Side-chain changes in a minibinder modelled against a Flammeovirga muconolactone isomerase domain-containing protein

The starting design is a helical minibinder of 87 residues that rests mainly by its first helix on a muconolactone isomerase domain-containing protein from Flammeovirga. All structures and outcomes described here are computed, not measured.

Target sequence: MKFIVEIILPEVLDQELIDLLPSQYQEIGEMMNEGIISSFMLSDNAQRAWITIDATSEEEVDNILAAFKLYDFVDMKIMELSIAEMASPTVPTFSLN

Starting design: PSEAERRRNAVFLFRSFHPVLARIIRSPKMSDAVVDRALEVQEDLVEELGEDIEALGDSEENAALVRRMREEVEELREEVEERERRR

This is the structural model for those sequences.
């Protein structure tokens, strides 16, 4: 099954949250390499992010999210997807333009 | 991991945090201490990523990527300095 998770950062960030964001992003990147997280999307102002997770249940998704460094700092909303399709790029999707 | 994968991960880390810094710099609700810390974190990240990319090999693709990341952070540093002059 595939789930989408909306992650909402607080409007005002403190130093504690700022300090952990790079390591949280690194962990997300590692989960993407492992196939646990299948996509990552970030709003232009970086206040919202969306990740898609391949899991057998919402309970499994909850367990993954509870281990996130950001867990206690952000709001998270989980929704199961019936359809999730993406175009398959022939090159890596991350680049500086 | 492959060279391409490591380069992709570096771009991902930079692209994920850079907009956060930009939001913080532009927010009147953020103190100068918070803004300064966010810039410091991003500058440290770019230096670490630059070293990681340079360790992959001496190619124009890698050099251009590192140059671009450093240029974007320098633009934000200038923005922080301008913000703090307005106080």

The binder's first helix lays Phe12, Leu13, Ser16 and Phe17 around target Tyr25, while its Arg23 reaches the loop backbone at target Pro10. Binder Lys29 and Arg37 form salt bridges with target Glu11 and Asp19, respectively, and the third helix meets target Leu96. Each mutant is compared with the parent sequence, the best design up to that point. Residues belong to the binder unless marked as the target's.

The first mutant combines p.Ile24Leu, against target Leu13 and Ile18, with p.Arg37Pro, beside target Gln15 and Asp19. The pair is expected to reduce affinity greatly, and the mutant cannot be placed reliably on the target. Proline removes the salt bridge and may distort the second helix, although the two effects of this pair cannot be separated.

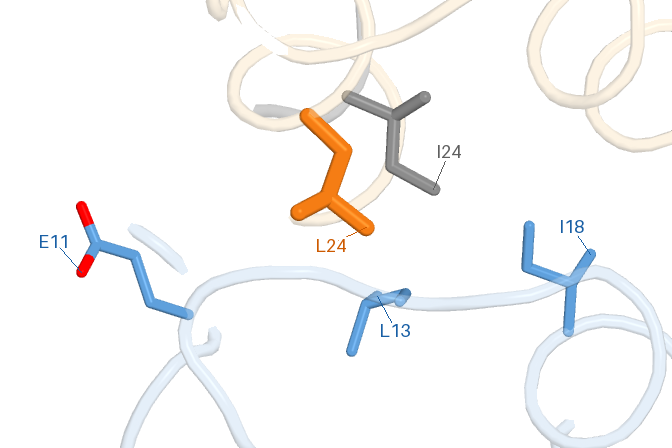
The p.Ile24Leu change, overlaid on the parent's pose near target Glu11, Leu13 and Ile18, with the old side chain gray, the new one orange and the target blue. Here and below, any dashes link polar atoms that lie close in one sampled model; the text goes by what most predictions agree on, which may be fewer bonds.

Next, p.Ile24Val shortens the side chain facing target Leu13 and Ile18, and p.Met30Gln replaces a loop residue lying on target Val12 and Leu13. Together they are expected to enhance affinity, and both enter the parent sequence. Val24 only grazes its neighbours, while Gln30 keeps the contact with target Val12 and hydrogen-bonds to the backbone of target Leu13. An amide may suit this loop backbone, but neither change is tested alone.

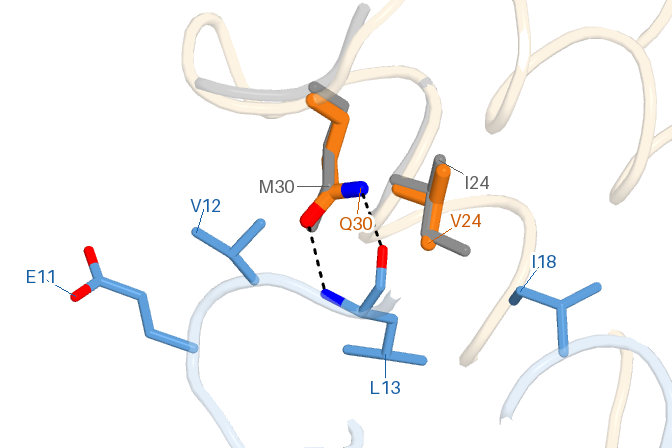
The p.Met30Gln and p.Ile24Val changes beside target Glu11, Val12, Leu13 and Ile18.

With p.Asn9Tyr and p.Arg37Ser, the altered residues are a hydrogen-bonding partner of target Asn33 and the salt-bridge partner of target Asp19. Affinity is expected to fall sharply. Tyr9 lies against target Gly29, Met32 and Asn33 without that hydrogen bond, and Ser37 offers target Asp19 only a neutral one. Either polar loss could matter, as could Phe12 leaving target Tyr25.

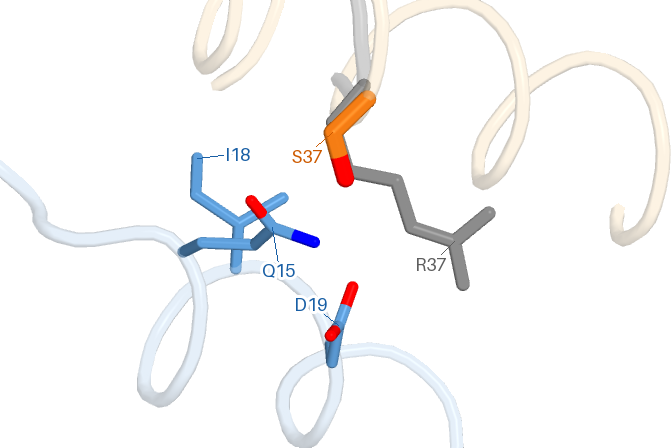
The p.Arg37Ser change near target Gln15, Ile18 and Asp19.

Aromatic rings arrive through p.Ser16Phe, against target Tyr25, and p.Arg37Tyr, by target Gln15 and Asp19. This mutant is expected to reduce affinity. Phe16 extends to target Phe40 and Leu42, and Tyr37 reaches target Ile18 and hydrogen-bonds to target Asp19. The added contact may not repay the lost charge pair, or position 16 may be crowded.

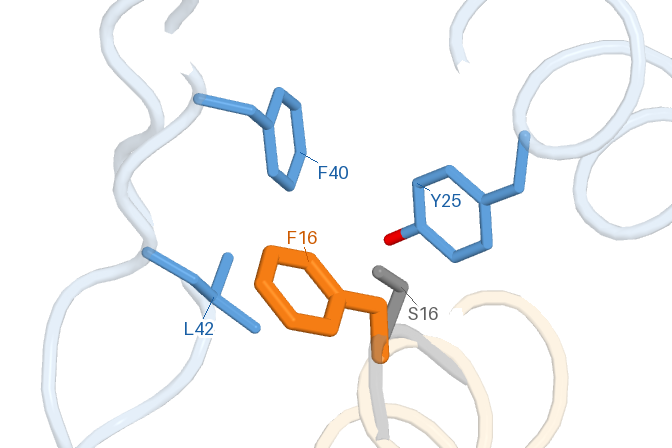
The p.Ser16Phe change among target Tyr25, Phe40 and Leu42.

The change p.Arg15Lys replaces an arginine that just brushes target Leu42. Expected affinity is essentially unchanged, and the parent is retained. Lysine finds no stable partner, suggesting that little depends on this side chain here.

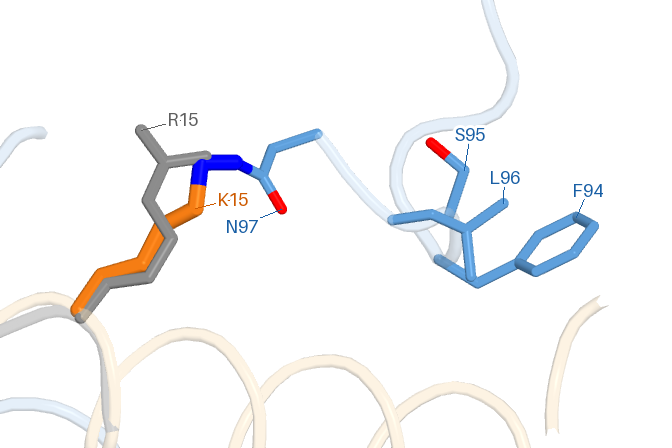
The p.Arg15Lys change near target Phe94, Ser95, Leu96 and Asn97.

In p.Phe17Tyr, a hydroxyl is added to the ring contacting target Leu21, Pro22 and Tyr25. It is expected to reduce affinity. Tyrosine keeps the same neighbours, so a larger, more polar side chain may fit this hydrophobic patch poorly.

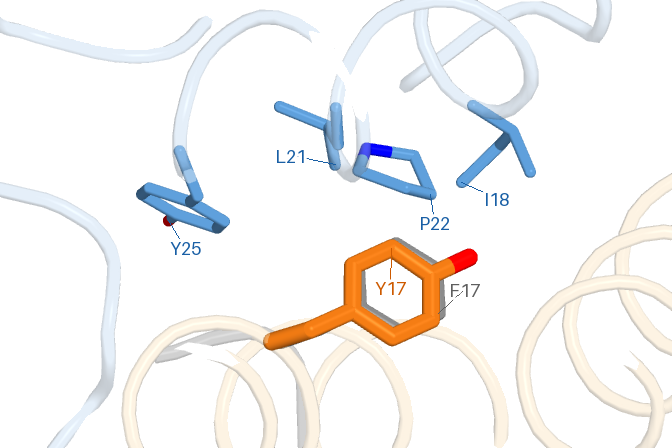
The p.Phe17Tyr change beside target Ile18, Leu21, Pro22 and Tyr25.

On the second helix, p.Val34Tyr enlarges a residue touching target Asp14. Lower affinity is expected. The ring reaches target Gln15 as well, and the contacts do not explain the decline.

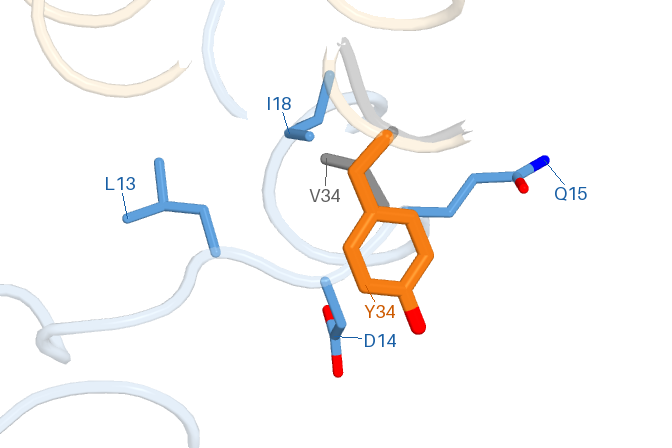
The p.Val34Tyr change near target Leu13, Asp14, Gln15 and Ile18.

Another mutant pairs p.Arg23Val with p.Arg37Asn. In the parent, Arg23 hydrogen-bonds to target Gln47 and the backbone of target Pro10, Glu11 and Ala46, while Arg37 pairs with target Asp19. A large reduction in affinity is expected. Val23 merely rests against target Asn45, Asn37 makes an uncharged hydrogen bond to target Asp19, and Gln30 loses its backbone bond. Dismantling these polar anchors is the likely cause, though their shares are unknown.

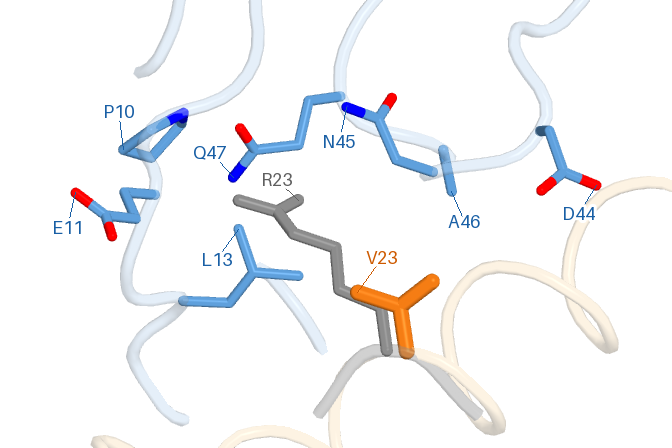
The p.Arg23Val change near target Pro10, Glu11, Asn45, Ala46 and Gln47.

On the third helix, p.Leu65Ala trims a residue with no lasting target contact in the current parent. The change is expected to reduce affinity. Alanine is only marginally in touch with target Leu96, and Phe12 loses target Tyr25, so the leucine may act indirectly by supporting the binder's helices.

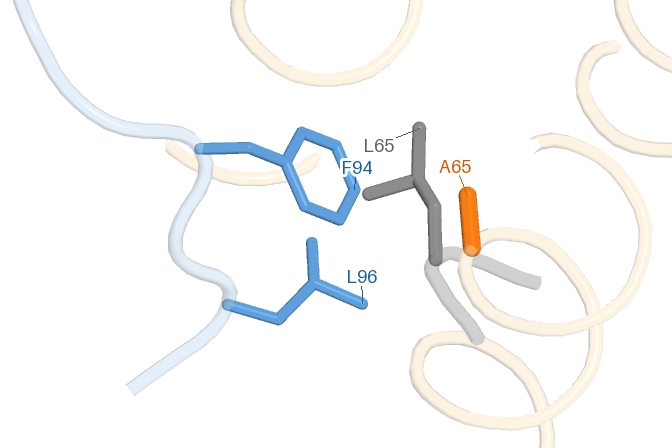
The p.Leu65Ala change near target Phe94 and Leu96.

Val11, also without a consistent target partner at this stage, is the site of p.Val11Ile. No appreciable shift in affinity is expected, and the parent stays. Isoleucine is equally unengaged, so its extra carbon apparently adds nothing.

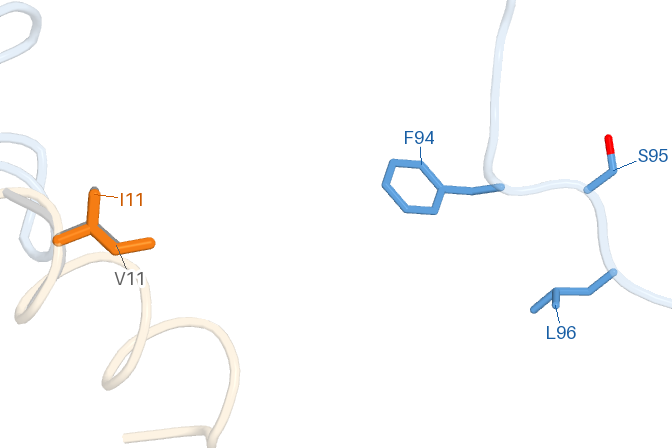
The p.Val11Ile change near target Phe94, Ser95 and Leu96.

The changes p.Phe12Gln and p.Leu13Ile alter a ring nestled among target Tyr25, Ile28, Gly29, Met32 and Phe40, and a leucine on target Tyr25 and Gln26. Jointly they are expected to reduce affinity. Ile13 keeps both partners, whereas Gln12 only skims target Ile28, Gly29 and Met32. A polar amide in this hydrophobic pocket is a plausible, though unisolated, cause.

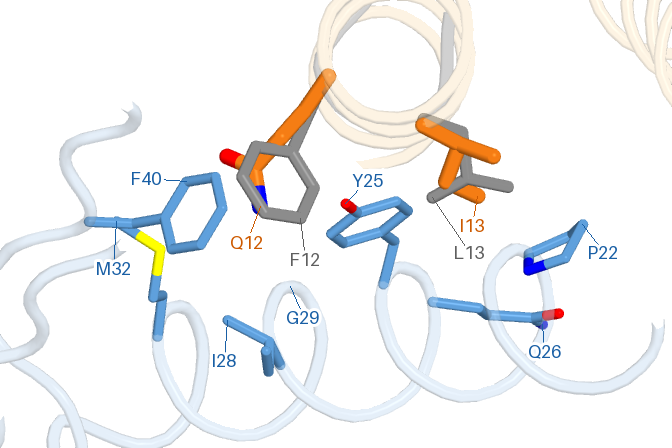
The p.Phe12Gln and p.Leu13Ile changes around target Tyr25, Gln26, Ile28, Met32 and Phe40.

The same pocket-filling phenylalanine is replaced alone in p.Phe12Met. Affinity is expected to stay about level, and Phe12 is kept. Methionine retains only target Phe40, but Leu13, Ser16 and Pro19 gain contacts with target Pro22, Phe40 and Ala46, respectively. These may compensate, and the site seems not to require an aromatic ring.

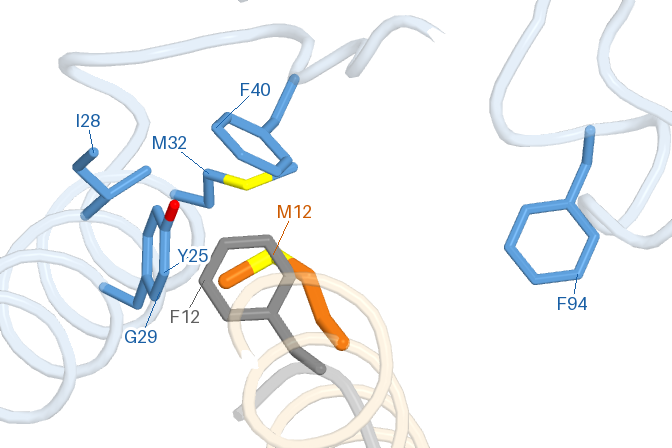
The p.Phe12Met change among target Tyr25, Ile28, Gly29, Met32, Phe40 and Phe94.

The pair p.Val20Ile and p.Val24Asn alters valines that lightly touch target Leu13 and Ile18, with Val20 also skirting target Leu21, Tyr25 and Ala46. The expected result is reduced affinity. Ile20 meets target Leu9 and Tyr25, and Asn24 hydrogen-bonds to the backbone of target Leu13, but Ser16 loses its backbone hydrogen bond to target Tyr25 and Gln30 leaves target Val12. Extra bulk or polarity in this nonpolar region may displace neighbouring residues.

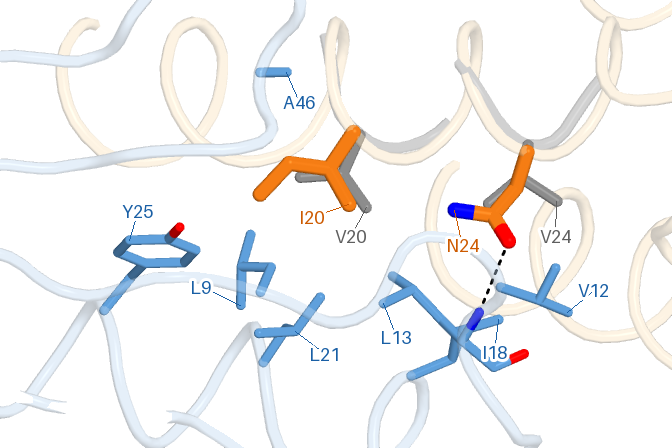
The p.Val20Ile and p.Val24Asn changes near target Leu9, Leu13, Ile18, Leu21 and Tyr25.

The change p.Arg8Gln removes a charge that has no regular partner on the target. It is expected to leave affinity much as it was and is not adopted. Glutamine also stays clear of the target, consistent with a peripheral position.

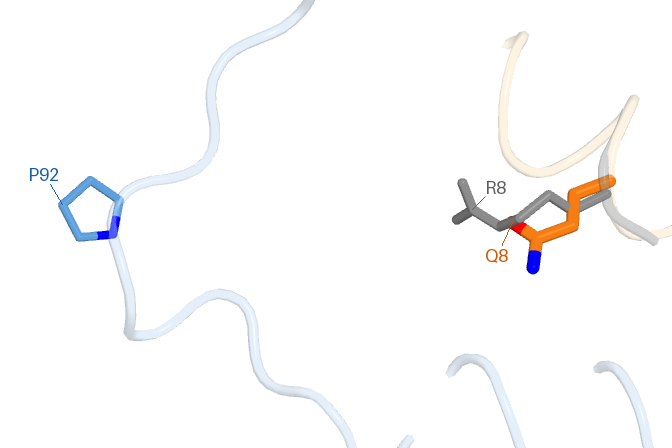
The p.Arg8Gln change near target Pro92.

In p.Phe17Val, a small branched side chain replaces the ring on target Leu21, Pro22 and Tyr25. This is expected to enhance affinity, and Val17 joins the parent sequence. Valine keeps target Leu21 and Tyr25, while Leu13 takes up target Pro22, Ser16 reaches target Phe40 and Val20 reaches target Leu9. Although Ser16 loses its backbone hydrogen bond, less bulk may let the helix settle better, which also fits the tyrosine result.

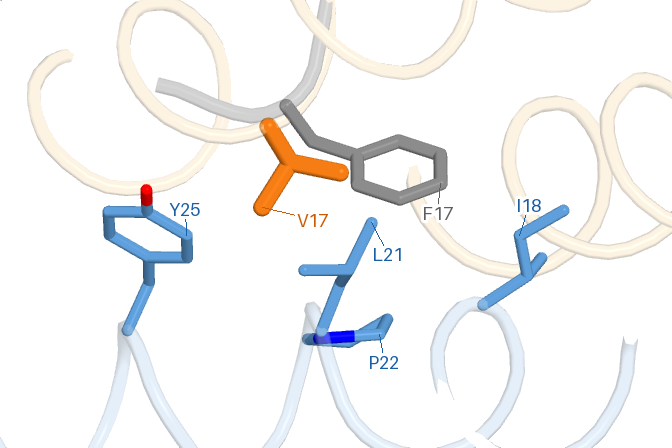
The p.Phe17Val change beside target Ile18, Leu21, Pro22 and Tyr25.

Ser16, now against target Tyr25 and Phe40, loses its hydroxyl in p.Ser16Ala. Similar affinity is expected, so serine remains. Alanine keeps both contacts, implying that the hydroxyl is dispensable.

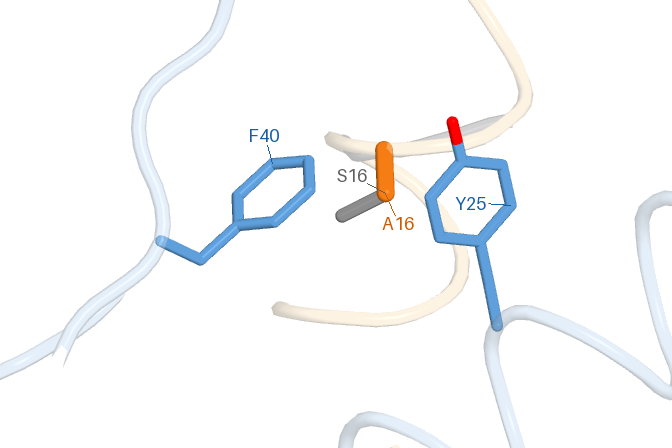
The p.Ser16Ala change beside target Tyr25 and Phe40.

At that same site, p.Ser16Leu is combined with p.Arg23Gln, which replaces the arginine bonded to the backbone of target Pro10, Glu11 and Asn45. The combination is expected to reduce affinity greatly. Gln23 touches target Asn45 without those hydrogen bonds. Leu16 keeps the serine's neighbours, but Phe12 loses target Tyr25 and Ile28, and Val17 loses target Leu21. Both crowding and the missing anchor may contribute.

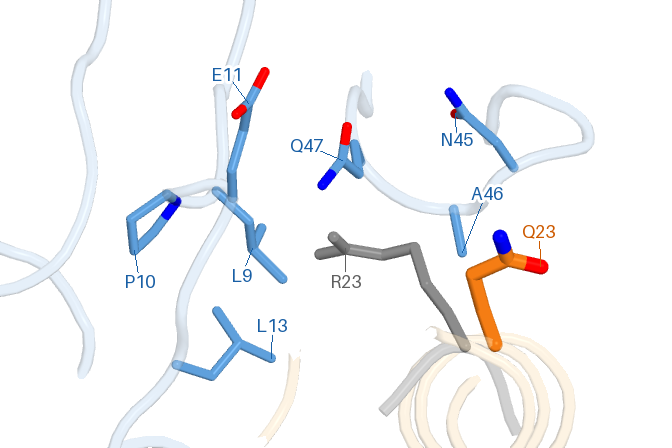
The p.Arg23Gln change near target Pro10, Glu11, Asn45, Ala46 and Gln47.

The change p.Val11Asp introduces a charge where valine now contacts target Phe94, Ser95 and Leu96. Expected affinity hardly moves, and the parent is unchanged. Aspartate holds none of these contacts, suggesting that the target's tail contributes little at this position.

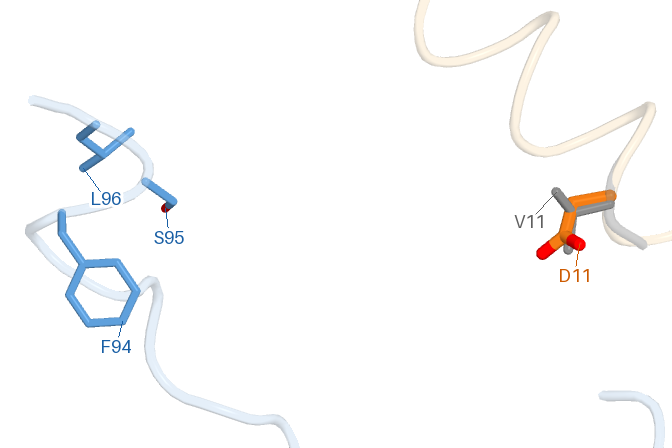
The p.Val11Asp change near target Phe94, Ser95 and Leu96.

The change p.Val11Ala, facing that tail, is paired with p.Leu13Phe, on target Pro22, Tyr25 and Gln26. They are expected to reduce affinity. Ala11 loses the tail and Phe13 keeps the leucine's partners, while Asn9 lets go of target Asn33 and Phe12 of target Tyr25 and Ile28. Since position 11 tolerates other changes, the larger ring is the likelier cause, though it is not tested alone.

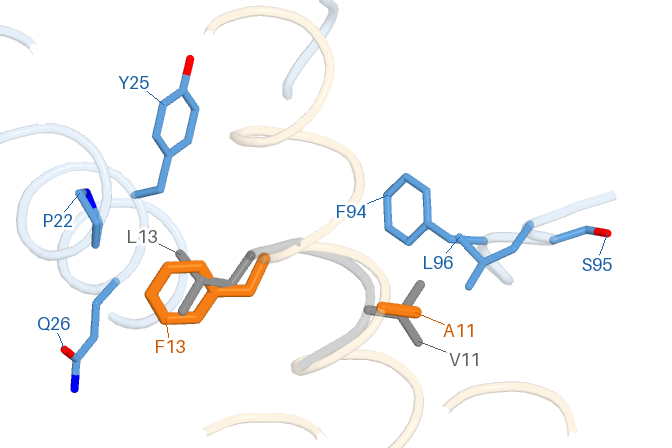
The p.Leu13Phe and p.Val11Ala changes near target Pro22, Tyr25, Gln26, Phe94, Ser95 and Leu96.

The best design overall carries p.Phe17Val, p.Ile24Val and p.Met30Gln. Its interface is confidently predicted, and its affinity is expected to be far higher than that of the starting design.

Final design: PSEAERRRNAVFLFRSVHPVLARVIRSPKQSDAVVDRALEVQEDLVEELGEDIEALGDSEENAALVRRMREEVEELREEVEERERRR

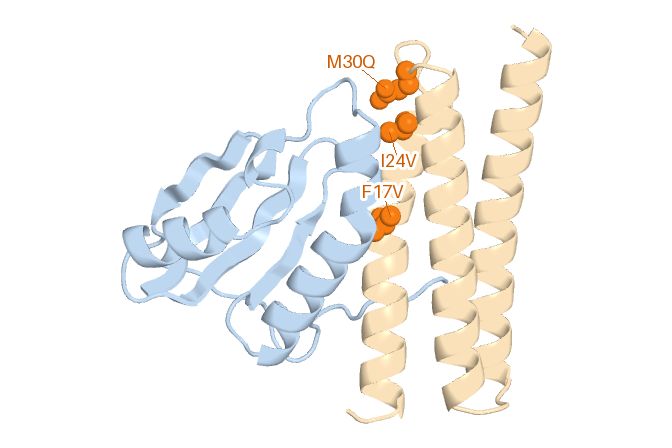
The final complex, with the target pale blue, the binder pale orange and side chains that differ from the start as orange spheres.

The predictions favor a closely fitted hydrophobic first helix around target Tyr25: phenylalanine or methionine at binder position 12, leucine at 13, serine or alanine at 16, and valine rather than an aromatic ring at 17. They also favor valines at 20 and 24, with Gln30 beside the target's loop. Around this core, they favor keeping Arg23 for the target's loop backbone and Arg37 for target Asp19, since every mutant replacing either fares worse, although each carries a second change. Positions 8, 11 and 15 tolerate the single changes tried. The models argue against tyrosine at 17 or 34 and alanine at 65 and, less directly, against bulk at 13 or 16, a polar residue at 12 and proline at 37.